The target was a Sel1 repeat protein from Candidatus Methanomethylophilus sp. 1R26.

Target sequence: MYNLAVMYHEGEGVPKDPQKAAEWYGKASDAGHPEAQYNLGLMLLYGNEIPADPQKALSLFEKAAKAGVQDAKDAMKLARERLSDPEQ

Starting nanobody, numbered sequentially rather than by an antibody scheme: QVQLQESGGGLVQAGGSLRLSCAASGHTRSIRIVGWFRQAPGKEREFVGAIFLLFDVTSYADSVKDRFTISRDNAKNTVYLEMNNLKPEDTAVYYCAALPRNHVPTGDEEKYDYWGQGTQVTVSS

In silico complex, binder last:
């Protein structure tokens, strides 16, 4: 699940497909994969490849941070800022 | 290993424009963030801006926002810093740096693993 998501997101061995990447990240995230939670959170935070959902992104970053993904802490700060000022 | 080389620096008059290049070689597929920093004489190095390559997302320091643009050319493994409306206070050595993991764009120098040698930009009045 996670490795497939990364292949579609980066276009490694397959054409880049962000929508398929998000689907496979979602499946891995539901199974508790911390890096998938983090990467799906980034996709939802930026919203340039899939529709943005900064509230869901924040929830995913919180799960990833608890599971040891330290970089998710900085992403949580950005998600909170975007929820306070949705024009950014 | 990743090697970074800046180029495109030089002397330019105030109000002018200059484009810097950051060419990457080595294990370039590992690069996720490219950041630009600058250091004026007698000052601490400061953040200019960064690009998150996977998402094509940029972030800029307030002092350069709306004047500087970061872009990239994946075919050349090169990131650009386009500087417009240059001011004498933009005079500095400009460095590019690379972070080989997914992170939001950051001005935290300690996060970056690879650094170029720097290129001088001088803005005359």
């Amino acid at each position: 699940m996670y490795n497939l998501a990364v292949m579609y997101h980066e276009g490694e061995g397959v054409p880049k497909d962000p929508q398929k990447a998000a689907e496979w990240y979602g499946k891995a995230s539901d199974a508790g994969h911390p890096e998938a939670q983090y990467n799906l959170g980034l996709m939802l935070l930026y919203g340039n490849e899939i529709p943005a959902d900064p509230q869901k992104a924040l929830s995913l970053f919180e799960k990833a941070a608890k599971a040891g993904v330290q970089d998710a802490k900085d992403a949580m700060k950005l998600a909170r800022e975007r929820l306070s000022d949705p024009e950014q | 290993q990743v090697q970074l080389q800046e180029s495109g620096g030089g002397l330019v008059q105030a109000g002018g424009s200059l484009r810097l290049s950051c060419a990457a070689s080595g294990h370039t597929r590992s690069i996720r963030i490219v950041g630009w920093f600058r250091q004026a004489p007698g000052k601490e190095r400061e953040f200019v801006g960064a690009i998150f390559l996977l998402f094509d997302v940029t972030s800029y320091a307030d002092s350069v926002k709306d004047r500087f643009t970061i872009s990239r050319d994946n075919a050349k493994n090169t990131v650009y810093l386009e500087m417009n409306n240059l001011k004498p206070e933009d005079t500095a050595v400009y460095y590019c740096a690379a972070l080989p993991r997914n992170h939001v764009p950051t001005g935290d120098e300690e996060k970056y693993d690879y650094w170029g040698q720097g290129t001088q930009v001088t803005v005359s009045s």

All structures and binding outcomes here were predicted by computation, and none was measured.

Trial 1 made the replacement R101H in the binder's CDR3 loop, where the arginine lay against target D71 and formed a salt bridge with it. The change was expected to hurt relative to the starting design, which remained the reference, meaning the best design so far. H101 made only a hydrogen bond to D71, and a shorter, mostly neutral side chain was probably a poorer partner for that carboxylate.

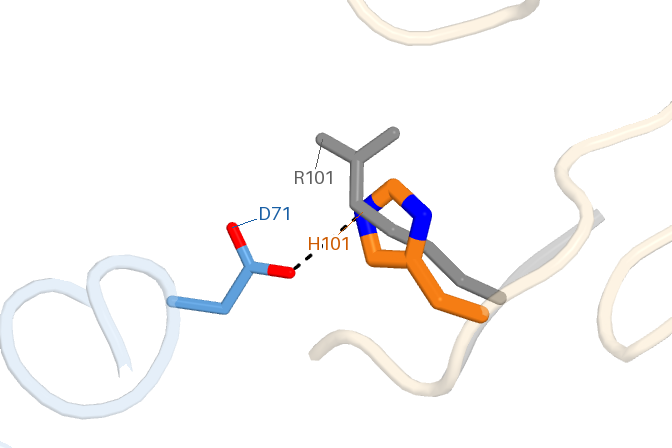
R101H beside target D71, with the old side chain gray, the new one orange and the target residue blue. Only one of the repeated predictions is pictured each time, with dashes for its possible hydrogen bonds; the text goes by what most predictions agree on, which may be fewer bonds.

Trial 2 tested P105D, also in CDR3, where the proline only grazed target Y46. This was expected to help, and the variant became the reference. D105 had no lasting contact of its own, but binder L54 gained a backbone hydrogen bond to target H9 and packing on E10, while binder F55 traded target Y46 for N39. Binder R32 lost its salt bridge to target E10, and binder F52 left target L42. The benefit may have come indirectly, from a reseating of the loops.

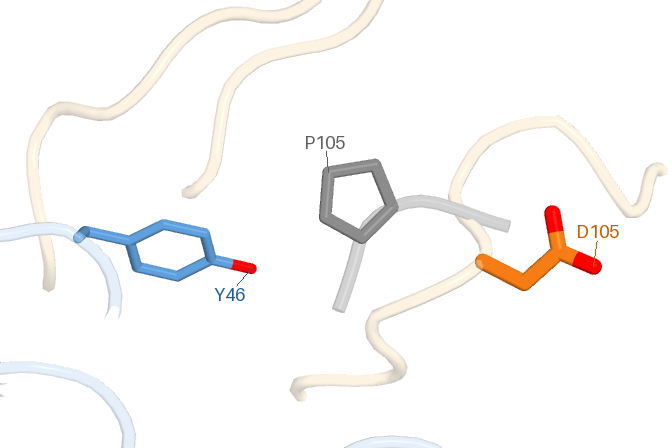
P105D near target Y46.

In trial 3, V57W replaced a CDR2 valine that rested on target Y46. The tryptophan was expected to hurt and was not kept. It spread across target L42, Y46, N48 and E49, hydrogen bonding to E49, and binder D56 gained a salt bridge with target K16. However, backbone hydrogen bonds disappeared from binder L54 to target H9 and from binder F55 and D56 to target N48. The large ring probably won its contacts by displacing the rest of the loop.

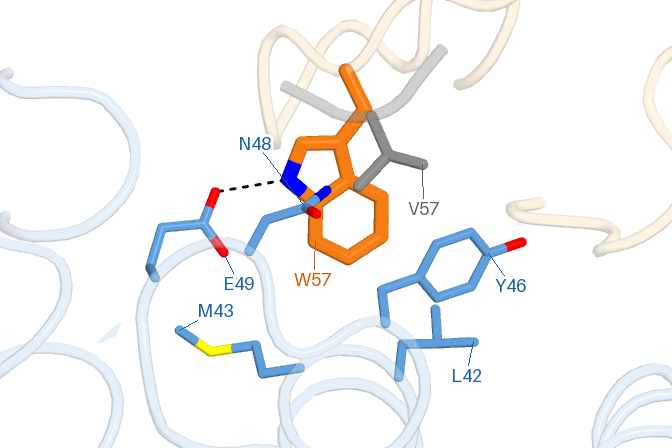
V57W among target L42, M43, Y46, N48 and E49.

Trial 4 introduced V104L in CDR3, where the valine sat against the target helix at D74 and A75. It was expected to hurt, so valine stayed. Leucine touched the same residues, and the contacts of binder R32 with target E10 and binder F55 with target Y46 returned. Meanwhile, binder F52 and H103 lost their packing on target Y46 and D74, respectively, and binder D56 lost its backbone bond to target N48. The extra length seemed to disturb the neighbouring contacts.

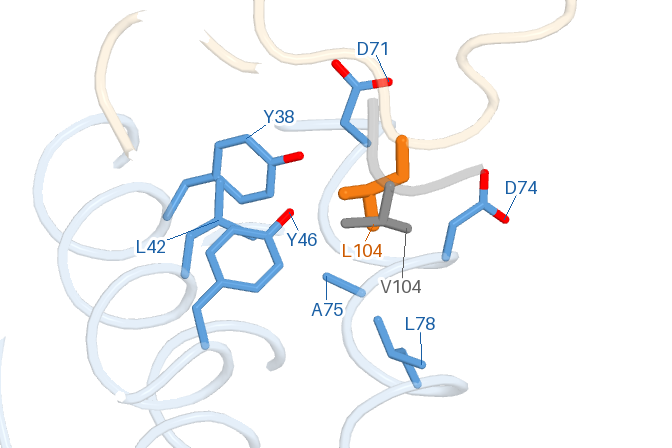
V104L with target L42, Y46, D74, A75 and L78.

Trial 5 tried H103P at a CDR3 histidine that hydrogen bonded to target D71 and leaned on D74. Proline was expected to help, and it joined D105 in the reference. P103 nestled against target D71, and the salt bridge from binder R32 to target E10 formed again. Because proline restricts the backbone, it may have held CDR3 in a shape worth more than the lost hydrogen bond.

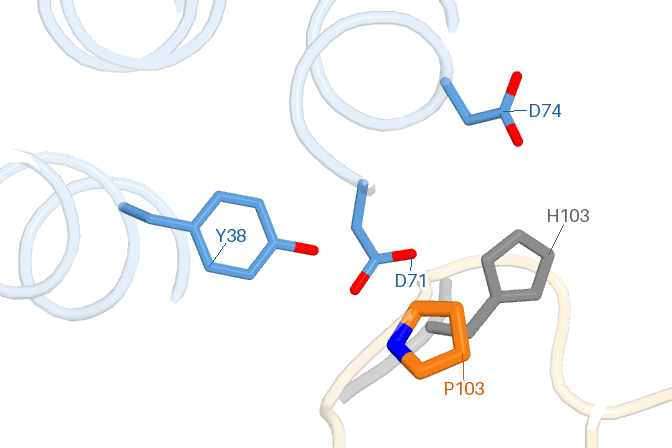
H103P beside target Y38, D71 and D74.

Trial 6 turned to CDR2 with F52N, replacing a phenylalanine that lay against target Y46. The replacement was expected to help and was carried forward. N52 made no persistent contact with the target, but binder F55 now reached Y46. Removing one aromatic ring may have let the other settle onto that tyrosine.

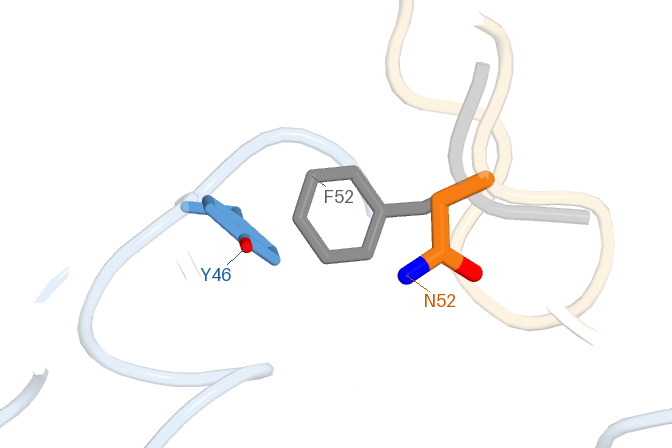
F52N near target Y46.

Trial 7 made D108N at a CDR3 aspartate with no regular partner on the target. It was expected to make little difference, and the reference stood. The asparagine found no partner either, which suggested that this negative charge mattered little to the interface.

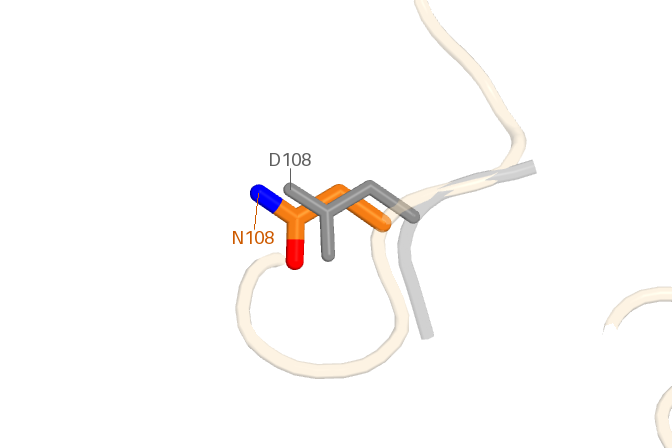
D108N, with no target residue close enough to draw.

In trial 8, L99V shortened a CDR3 leucine that did not consistently touch the target. It was expected neither to help nor to hurt, so leucine was retained. Valine also stayed out of contact, and the loop apparently tolerated either hydrophobic side chain.

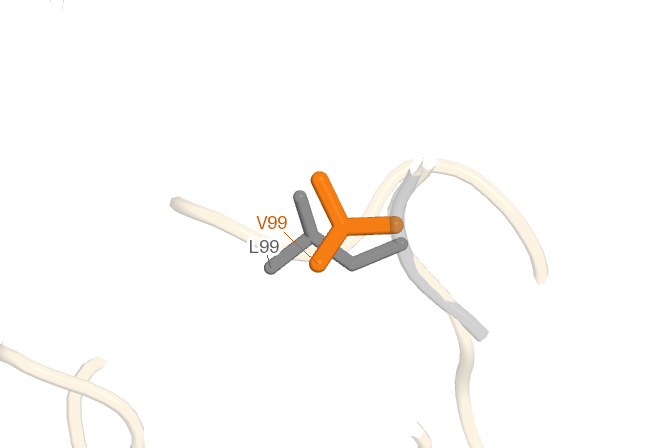
L99V, with no target residue within drawing range.

Trial 9 added a methyl group through G107A, at a CDR3 glycine that had no stable hold on the target. Predicted binding was about the same, and the reference was unchanged. Alanine formed no lasting contact, and the extra backbone freedom of glycine seemed unimportant here.

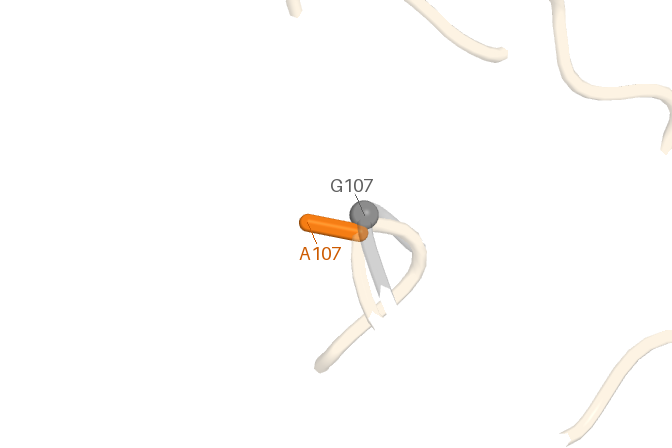
G107A, with no target residue near enough to appear.

Trial 10 repeated V104L in a reference that now included P103 and N52, and in which the valine touched target L78 as well as D74 and A75. This time the replacement was expected to hurt greatly, and it was set aside. Leucine kept A75 and L78 but left D74 for target L42, L45 and Y46, while binder D56 again lost its backbone bond to target N48. The broader hydrophobic contact probably came at the cost of a snug fit. The same replacement thus carried a different predicted penalty in a different background.

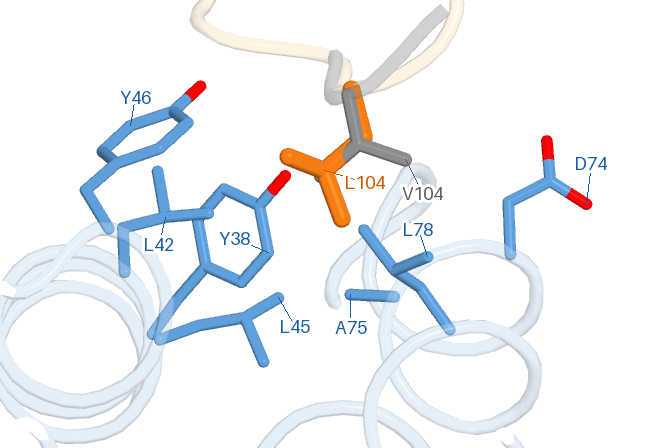
V104L among target L42, L45, Y46, D74, A75 and L78.

Trial 11 tested F55L in CDR2. The phenylalanine contacted target H9, N39, L42, M43 and Y46 and made a backbone hydrogen bond to N48. Leucine was expected to hurt badly and was not adopted. It preserved the backbone bond and the packing on L42, M43 and Y46, but no longer reached H9 or N39. Although binder N102 picked up target L42, binder L54 came away from target E10 and binder D56 lost its bond to N48. The broad, flat ring was probably needed to span this surface.

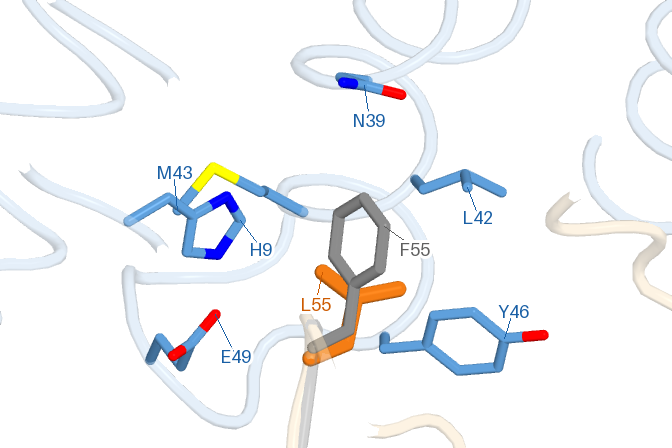
F55L with target H9, N39, L42, M43 and Y46.

In trial 12, P103D replaced the proline resting on target D71. The aspartate was expected to hurt, leaving the reference as it was. It still touched D71, but placed its negative charge near both D71 and D74 of the target, and binder D105 also came close to D74. Repulsion likely added to the cost of losing proline's rigidity.

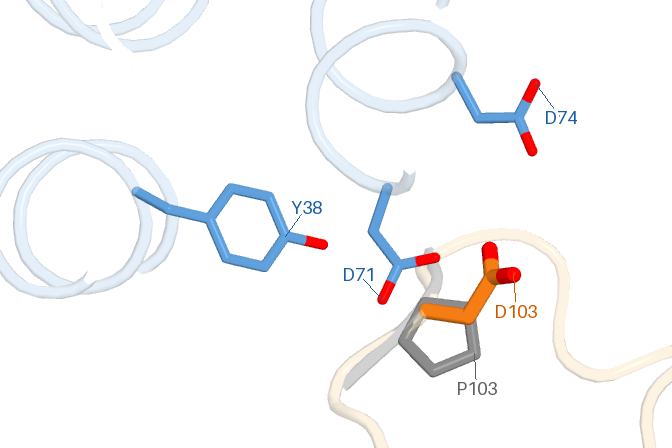
P103D beside target Y38, D71 and D74.

Trial 13 introduced V104P, where the valine lay on target D74, A75 and L78. Here proline was expected to hurt, and it was dropped. P104 held on to D74 and A75 but fell short of L78. Together with the leucine trials, this suggested that the site suited valine's particular reach and shape.

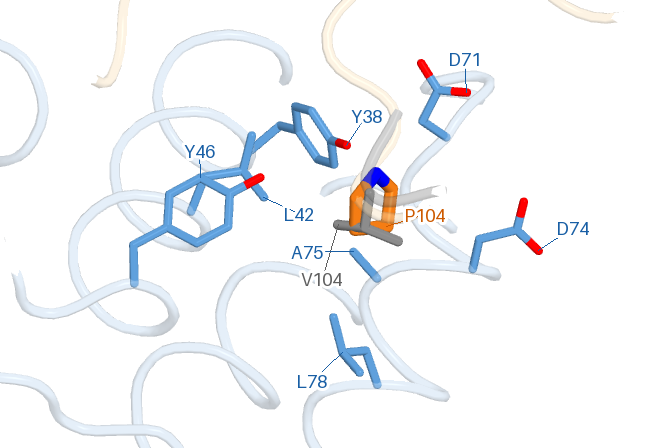
V104P near target D71, D74, A75 and L78.

Trial 14 tried P103M, again at the proline that contacted target D71. Methionine was expected to hurt, so proline remained. The new side chain merely brushed target Y38, Y46 and D71, and a salt bridge between binder D56 and target K16 was lost. Since methionine is uncharged, repulsion could not explain this result, which pointed instead to proline's compact packing or backbone restraint.

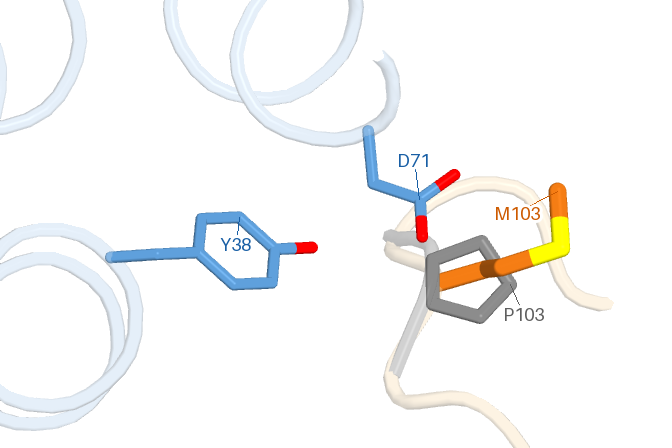
P103M next to target Y38 and D71.

Trial 15 made L54W in CDR2, where the leucine sat against target H9 and E10 and formed a backbone hydrogen bond to H9. The replacement was expected to hurt severely and was discarded. W54 lay on target V6 and E10 and hydrogen bonded to E10, but gave up its packing and backbone bond at H9. The indole was probably too bulky to sit where leucine had.

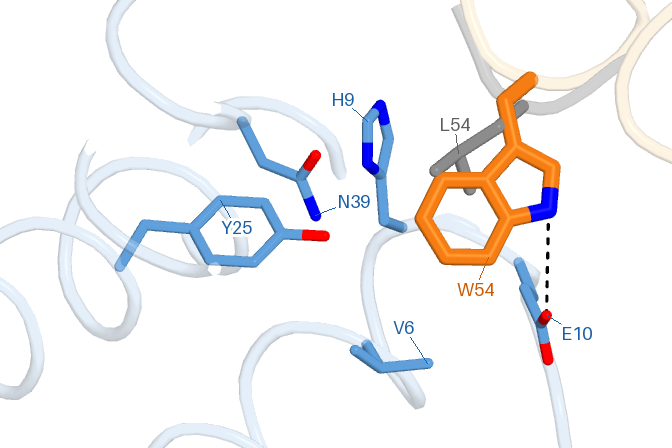
L54W among target V6, H9, E10, Y25 and N39.

With P103T, trial 16 put a small polar residue in place of the proline against target D71. It was expected to hurt and was not retained. Threonine only skimmed target Y38 and D71. Binder R101 gained packing on D71, but binder D105 approached the like charge of target D74. As with aspartate and methionine, a less constrained loop was a plausible cause.

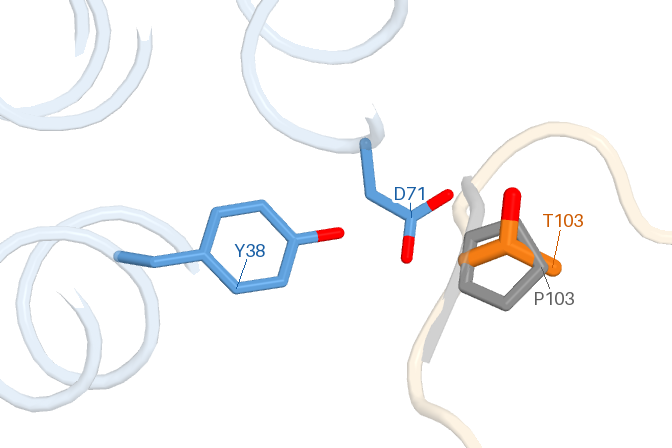
P103T beside target Y38 and D71.

Trial 17 tested V104Y at the valine seated on target D74, A75 and L78. Tyrosine was expected to hurt greatly, and the reference held. The ring contacted target L42, L45, Y46 and L78 and hydrogen bonded to R82, but left D74 and A75. Like leucine in trial 10, it seemed too large for valine's place, and the contacts it found nearby did not compensate.

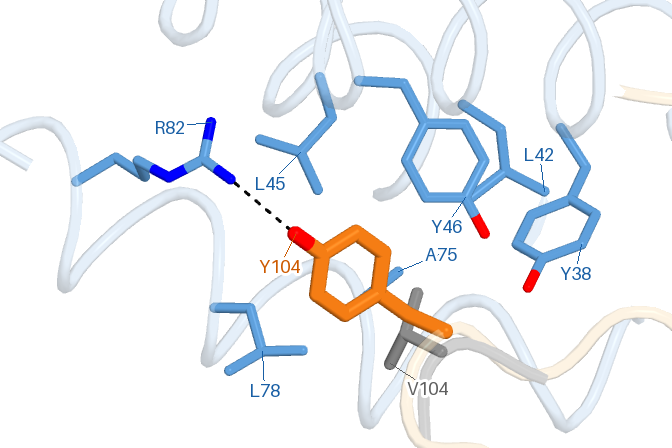
V104Y with target L42, L45, Y46, A75, L78 and R82.

The best design overall carried P105D, H103P and F52N. It was predicted to bind far better than the starting nanobody, and its interface was modelled with confidence.

Final sequence: QVQLQESGGGLVQAGGSLRLSCAASGHTRSIRIVGWFRQAPGKEREFVGAINLLFDVTSYADSVKDRFTISRDNAKNTVYLEMNNLKPEDTAVYYCAALPRNPVDTGDEEKYDYWGQGTQVTVSS

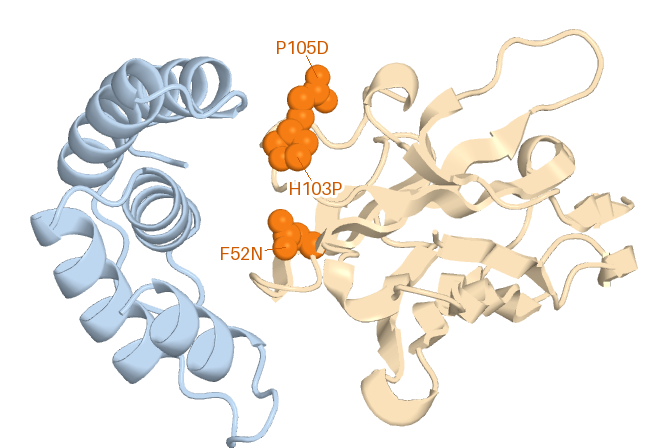
The whole final complex, with the target pale blue, the binder pale orange and the side chains that differ from the start as orange spheres.

The predictions favored a binder that held this target through CDR2 and CDR3 together. In CDR2, they favored leucine at 54 against target H9 and E10, an aromatic phenylalanine at 55 spanning target H9, N39, L42, M43 and Y46, and a small valine at 57 on Y46, with the backbone hydrogen bonds to target H9 and N48 intact. In CDR3, they favored a rigid proline at 103 against target D71 and a compact, branched valine at 104 on target D74, A75 and L78. Asparagine at 52 and aspartate at 105 were preferred despite having no lasting contacts, while the conservative replacements at 99, 107 and 108 mattered little.

Around this core, the final model paired binder R29, R32 and R101 with the acidic target residues E12, E10 and D71, respectively, and binder D56 with target K16, although only R101 was tested by replacement. The predictions argued against larger side chains at binder positions 54, 57 and 104, against losing the ring at 55 or the arginine at 101, and against replacing proline at 103, whether with a neutral residue or with an acid facing target D71 and D74. They favored side chains that fitted their places and preserved the backbone bonds over bulkier ones that simply touched more of the target.